# Shaping a helical minibinder against a bacterial cytoplasmic protein

The site on this target, a bacterial cytoplasmic protein, posed a problem of mixed chemistry. Its largely helical surface placed methionine, leucine, isoleucine and proline beside a histidine, threonines and charged side chains. Covering such a surface shields nonpolar groups from water, but risks leaving polar ones without partners.

Target sequence: MSTQKYALFAFNGDPMCFIHVLLNGIEFKEKGHEVQIIMEGSATKLVRDLNGEGSTPSHTMYRKAREMGLIAGACKACSNQMGVLEDVKEQEIPFRDEMHGHPSIPQFREEGWEVITF

The starting binder, 92 residues long, met the site with its first and second helices: SNREFWKEFKRQMLNYMEELLEEYKQALKEVDKGSKEAIRELLYKAQMLHANHIFFMRLFKYKGVLTEEDERRFKKLIKKAKELVEEVEKLN

Predicted structure:
Amino acid sequence: MSTQKYALFAFNGDPMCFIHVLLNGIEFKEKGHEVQIIMEGSATKLVRDLNGEGSTPSHTMYRKAREMGLIAGACKACSNQMGVLEDVKEQEIPFRDEMHGHPSIPQFREEGWEVITF
Amino acid sequence: SNREFWKEFKRQMLNYMEELLEEYKQALKEVDKGSKEAIRELLYKAQMLHANHIFFMRLFKYKGVLTEEDERRFKKLIKKAKELVEEVEKLN
């Protein structure tokens, strides 16, 4: 099977919704694909909320996704709105702001990414 | 190891989903029956919990880390979550 490129956009800040984004990202990566998870909307708050020593399944899965390098970008405008700019910076997650402070989905498509929104 | 990761994640998920079920059962006892918004929010939570119980049981079977005891626990939780959905629907 040929390698494909998948950009998974997480908009929903509910950790149980986000865990499905993480599961899909890991599965795509394990099947040999390139994967970027992009934190958007209220999900940007999860960069702070799921970081560290928490014991929920979402914390565990977030740590794994971070270790695999899957959390590859965060909306800058949304991170600012959610008060997590410093958390994103401290975790060295790149900001995406190319479309008026937000990630540009068309730019991802132009760069060859299949885009899936959650 | 990858297998040990999935075993630990499974353990955490089972415990977490049991805790959520008990939390939502308590919320049903306390819900404002005159608030359609509160009832609908609880219904959504119960429905998602039921769906996630099924999904995660299947995921862990696929990953090869679901023991017979785990499967019995999940099936019990699936039944209880379905019963919770039905109880909340009666208030709708």

All structures and outcomes here are computational predictions from a structural model, plausible but not measured by experiment. Each mutant was compared with the parent sequence, meaning the best design up to that point, and edited positions always belong to the binder.

## The helix 1 face and its surroundings

The first mutant combined N to D at position 2 with F to L at position 9, and scored about level with the parent sequence, which was retained. Binder F9 had rested against target I19, P57 and M61; leucine kept the latter two and reached T60, suggesting that a smaller hydrophobe could serve there. Binder D2 lay near the like charge of target E30. Elsewhere, binder Y16 gained target T56, while binder W6 lost target M61.

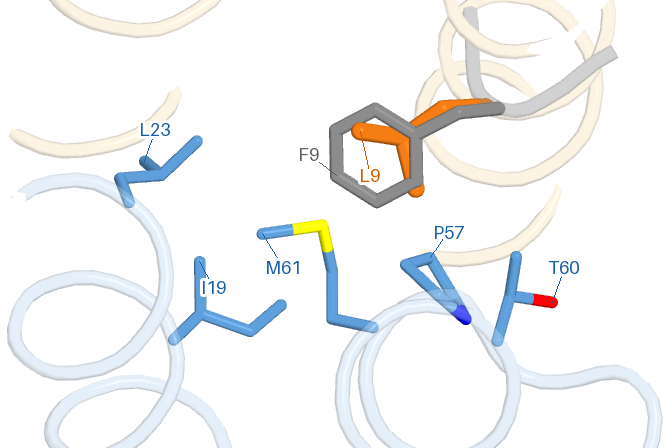
F to L at position 9, with the old side chain in gray, the new one in orange, and target I19, L23, P57, T60 and M61 in blue. These views use one predicted model apiece and draw its polar contacts as dashes; the text follows the consensus of the predictions, so the two can differ.

Q to R at position 47 left computed binding essentially unchanged and was not kept. Neither side chain at this helix 2 position held a contact with the target, so the added charge had no evident partner.

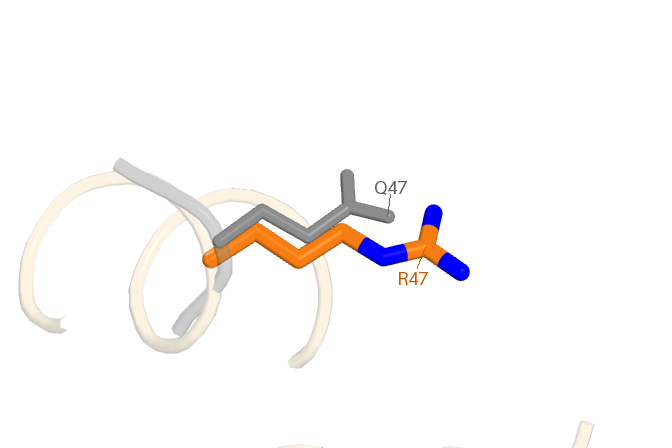
Q to R at position 47, with no target residue near enough to be drawn.

With F to R at position 5, computed binding went down sharply. The helix 1 phenylalanine had lain across target T60, M61 and K64, and the mutant could not be placed on the target with confidence. A charged group that is costly to bury was probably a poor substitute for a flat, nonpolar ring.

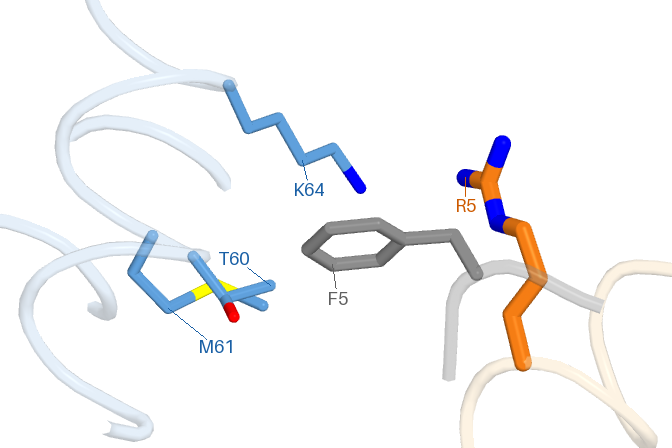
F to R at position 5, beside target T60, M61 and K64.

A mutant carrying Q to F at position 12, M to Y at position 13 and Y to K at position 62 came out far behind in the prediction. In the parent sequence, binder Q12 hydrogen-bonded to target T60, binder M13 nestled against target M16 and P57, and binder Y62 grazed target E27 and K31. No reliable complex emerged. Losing the hydrogen bond or crowding helix 1 with rings may have mattered, but the edits were not separated.

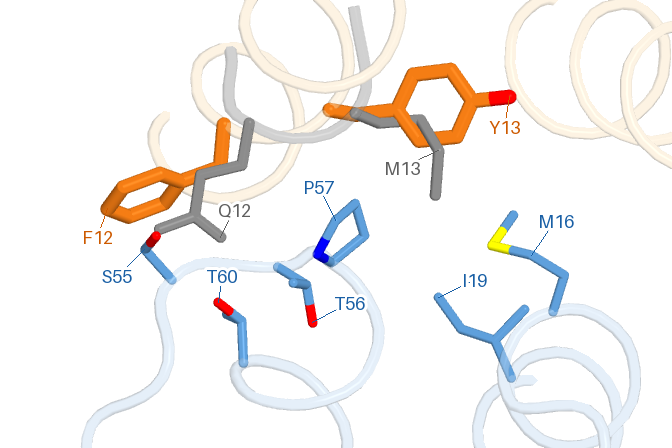
Q to F at position 12 and M to Y at position 13, with target M16, I19, P57 and T60 among the residues shown.

Together, F to N at position 5 and F to M at position 9 were predicted to weaken binding greatly. The two rings had covered target I19, P57, T60, M61 and K64, and without them the binder's placement became uncertain. Given the earlier mutants, the small, polar asparagine was the likelier cause.

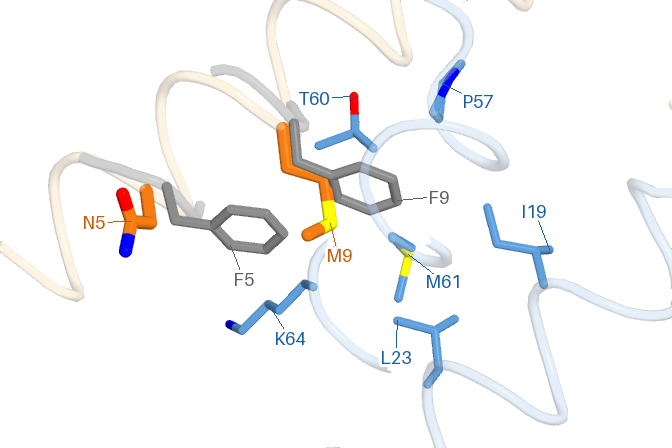
F to M at position 9 and F to N at position 5, facing target I19, L23, P57, T60, M61 and K64.

## The helix 2 face and the ends of the interface

The next mutant had F to W at position 55, F to V at position 56 and Y to W at position 62, and it scored far below the parent sequence. Binder F55 had contacted target H20 and L23, binder F56 had covered target M16, I19 and L23, and binder Y62 had only skimmed the charged edge. The model gave no dependable arrangement for the mutant. Enlarging one side chain while shrinking its neighbor may have spoiled the fit, even though both stayed hydrophobic.

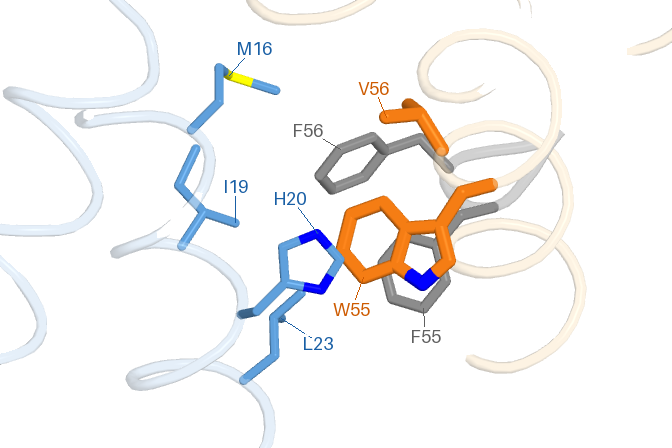
F to W at position 55 and F to V at position 56, against target M16, I19, H20 and L23.

M to F at position 48 was predicted to strengthen binding, and this mutant became the parent sequence. The methionine on helix 2 had made no lasting contact, whereas phenylalanine settled against target M16 and C17. Its broad, rigid ring plausibly suited these sulfur-containing side chains and extended the buried surface.

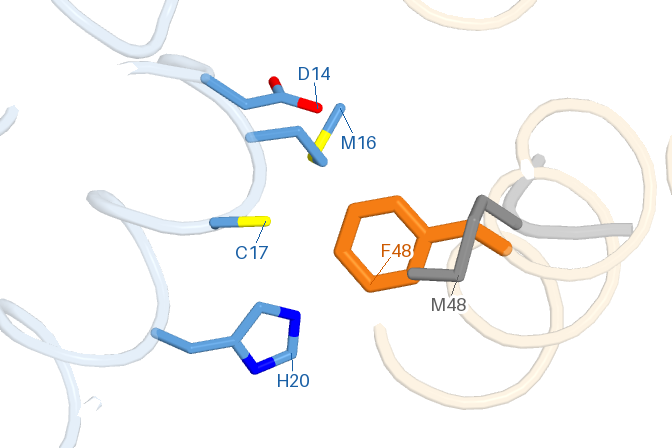
M to F at position 48, near target D14, M16, C17 and H20.

F to Y at position 5 underperformed in silico by a wide margin. Tyrosine still touched target T60 and K64 and added a hydrogen bond to the T60 backbone, but it lost target M61. Target I19 also exchanged its contact with binder F56 for one with binder F9. Accommodating the hydroxyl may have displaced the ring, at a cost the hydrogen bond did not repay.

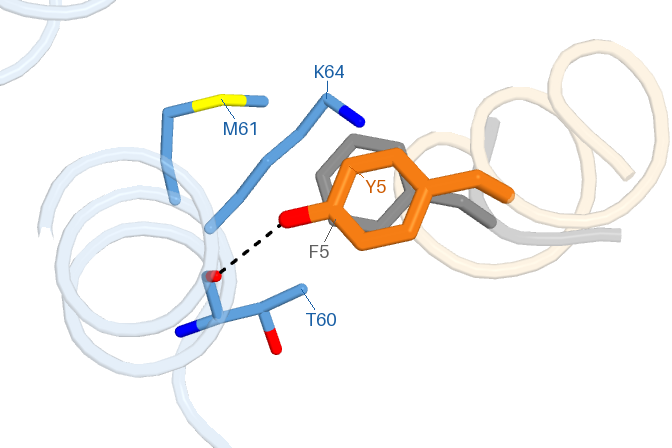
F to Y at position 5, alongside target T60, M61 and K64.

Computed binding went down when Y to I at position 44 was paired with F to T at position 55. Isoleucine gave up a faint contact with target C17, and threonine kept target H20 but no longer reached L23. Uncovering that leucine seemed the more likely cost.

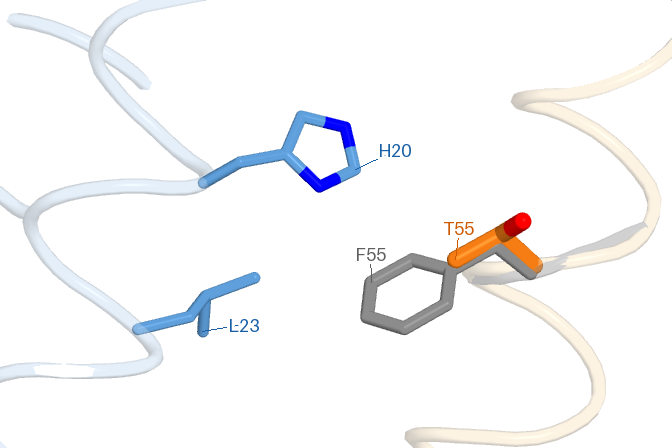
F to T at position 55, with target H20 and L23.

On its own, Y to A at position 44 came out about even in the prediction and was not adopted. Alanine lost the tyrosine's glancing contact with target C17, which apparently contributed little. This supported position 55 as the source of the preceding loss.

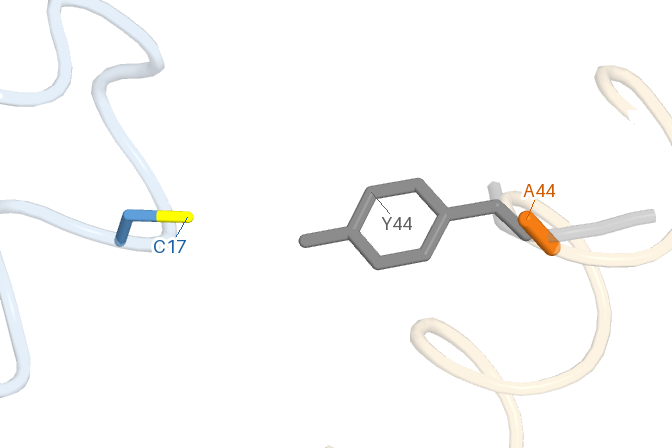
Y to A at position 44, near target C17.

Y to A at position 44 together with I to R at position 78 outperformed the parent sequence in silico, and both edits were carried forward. Neither new residue steadily touched the target, although binder M13 gained a contact with target I19. Because the alanine alone had been neutral, the helix 3 arginine was implicated, by itself or in combination. The contacts did not reveal how it acted.

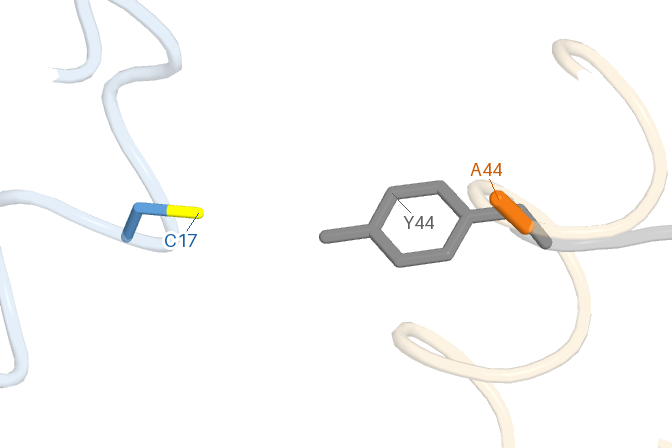
Y to A at position 44 in the double mutant, with target C17.

## Around target M16 and L23

The mutant with L to D at position 20 scored below the parent sequence. This helix 1 leucine had brushed target M16; aspartate made no stable contact, and binder M13 lost target I19. A carboxylate beside the nonpolar patch may have disturbed the neighboring packing.

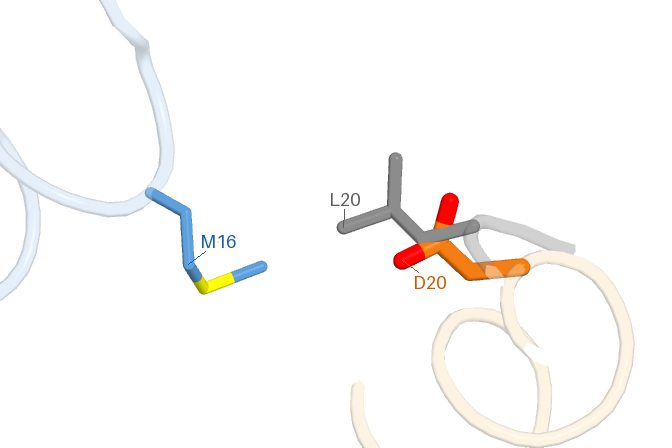
L to D at position 20, near target M16.

Three helix 2 edits, K to R at position 36, A to E at position 51 and L to F at position 59, came out ahead in the prediction and entered the parent sequence. Positions 36 and 51 had no steady contacts before or after, while binder F59 lay on target L23 as the leucine had. Binder W6 gained target I26, binder Y62 formed a hydrogen bond to target E27, and binder F56 traded target M16 for H20. The larger ring may have reseated this end of the interface, but no mutant isolated it.

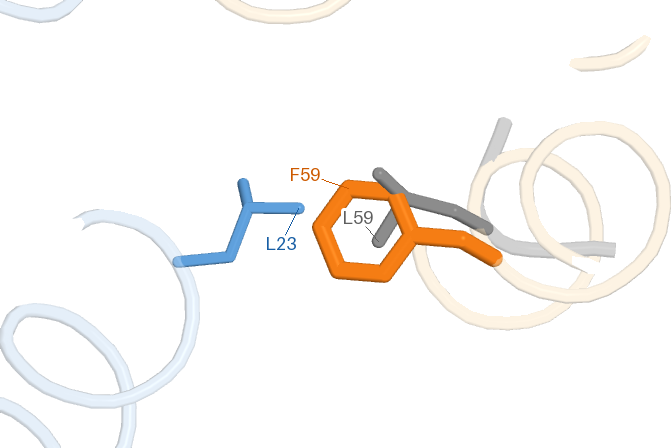
L to F at position 59, beside target L23.

F to S at position 56 sent computed binding steeply down. The ring had spanned target I19, H20 and L23, and with serine the model found no convincing bound position. Such a small, polar side chain probably left a hollow in the middle of the interface.

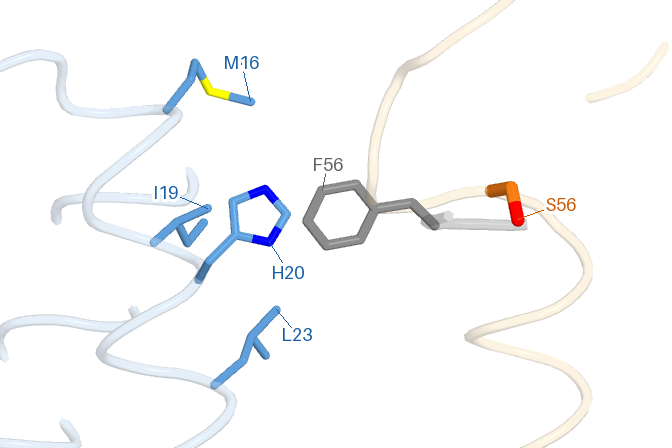
F to S at position 56, facing target M16, I19, H20 and L23.

## The charged rim and positions away from the site

Combining Q to R at position 47 with M to R at position 57 was predicted to weaken binding. Neither position engaged the target before or after. Nevertheless, binder Q12 lost its hydrogen bond to the backbone of target S55, and binder F56 shifted from target H20 to M16. Since the position 47 edit had been neutral in an earlier parent sequence, suspicion fell on binder R57.

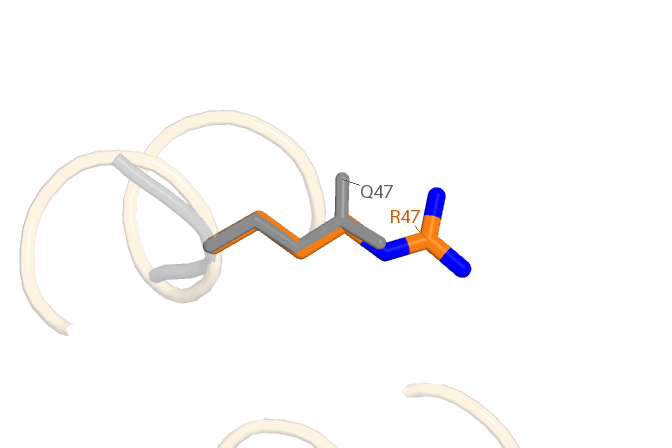
Q to R at position 47 in the double mutant, with no target residue within drawing range.

E to K at position 86 scored about the same as the parent sequence and was left out. This helix 3 position had no target partner with either charge. Binder F56 lost target H20 here too, so that contact alone seemed unlikely to explain the previous result.

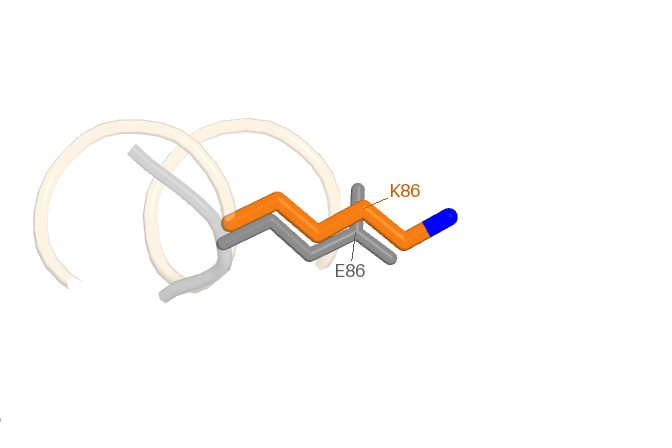
E to K at position 86, with no target residue close enough to appear.

A mutant with K to Q at position 25 and M to R at position 57 fell far behind in the prediction. Both positions lacked steady target contacts throughout, yet binder M13 lost target I19, binder N52 lost target M16, and binder F56 again moved from target H20 to M16. Arginine at position 57 was common to two losses and may have disturbed the binder's own packing, although it was never tested alone.

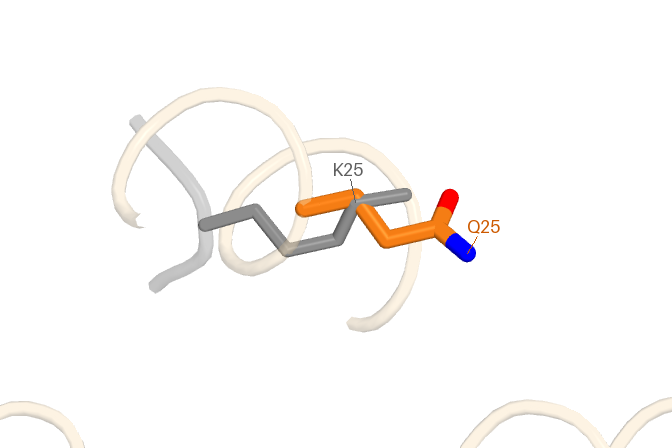
K to Q at position 25, with no target residue nearby to show.

Computed binding held roughly steady with N to E at position 2, K to Q at position 25 and Y to K at position 62, and the parent sequence stayed. Binder E2 sat near the like-charged target E30, and binder K62 lost the tyrosine's hydrogen bond and packing with target E27. The salt bridge from binder K63 to target E30 also disappeared, as did the contact of binder W6 with target I26. These rim interactions appeared dispensable, unless the edits offset one another.

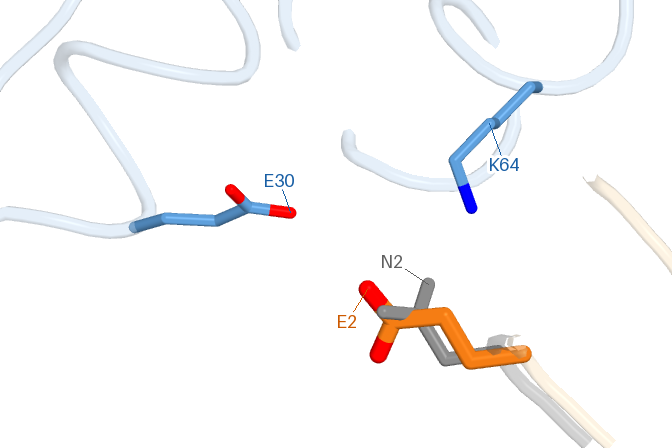
N to E at position 2, near target E30 and K64.

R to E at position 58 made no appreciable difference in silico and was not kept. Although it lay on helix 2 beside binder F59, neither side chain held on to the target, which probably explained the tolerance of either charge.

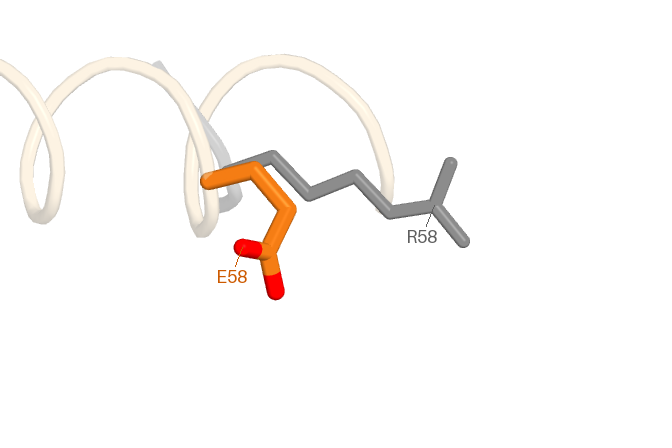
R to E at position 58, with no target residue close enough to be included.

## The whole interface

The best design came from the mutant edited at positions 36, 51 and 59, which also inherited M to F at position 48, Y to A at position 44 and I to R at position 78. It scored far above the starting binder, and its interface was modelled with confidence.

Final sequence: SNREFWKEFKRQMLNYMEELLEEYKQALKEVDKGSREAIRELLAKAQFLHENHIFFMRFFKYKGVLTEEDERRFKKLRKKAKELVEEVEKLN

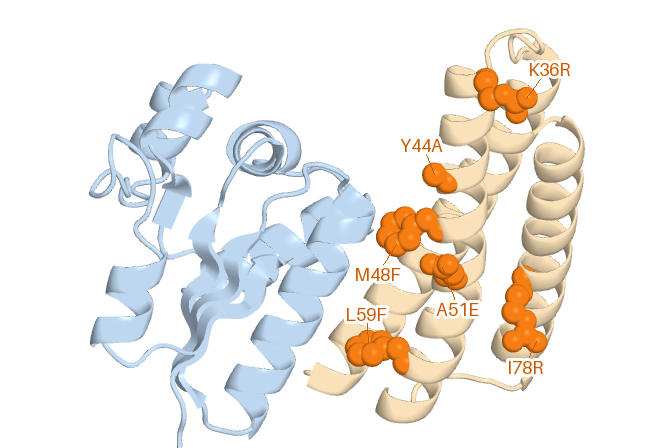
The final complex, with the target in pale blue, the binder in pale orange and the side chains that differ from the start as orange spheres.

The predictions favored a largely aromatic face over the target's nonpolar side chains. On helix 1, binder F5, W6 and F9 gathered around target M61, while binder M13 and Y16 covered target M16 and P57. On helix 2, binder F48 reached target M16 and C17, and binder F55, F56 and F59 surrounded target L23. Hydrogen bonds from binder Q12 to target S55 and T60, and from binder N52 to target H20, accompanied this packing, though their value was not isolated.

The case for phenylalanine was clearest at positions 5, 48 and 56 and suggestive at 55 and 59, while position 9 appeared to accept leucine. The predictions argued against added polarity at position 5, even one hydroxyl, against small polar residues at 56 and probably 55, and against aspartate at 20 and probably arginine at 57. Charge changes at positions 2, 47, 58 and 86 seemed to matter little, so the computed preference was chiefly for close nonpolar cover of target M16, C17, I19, L23 and M61.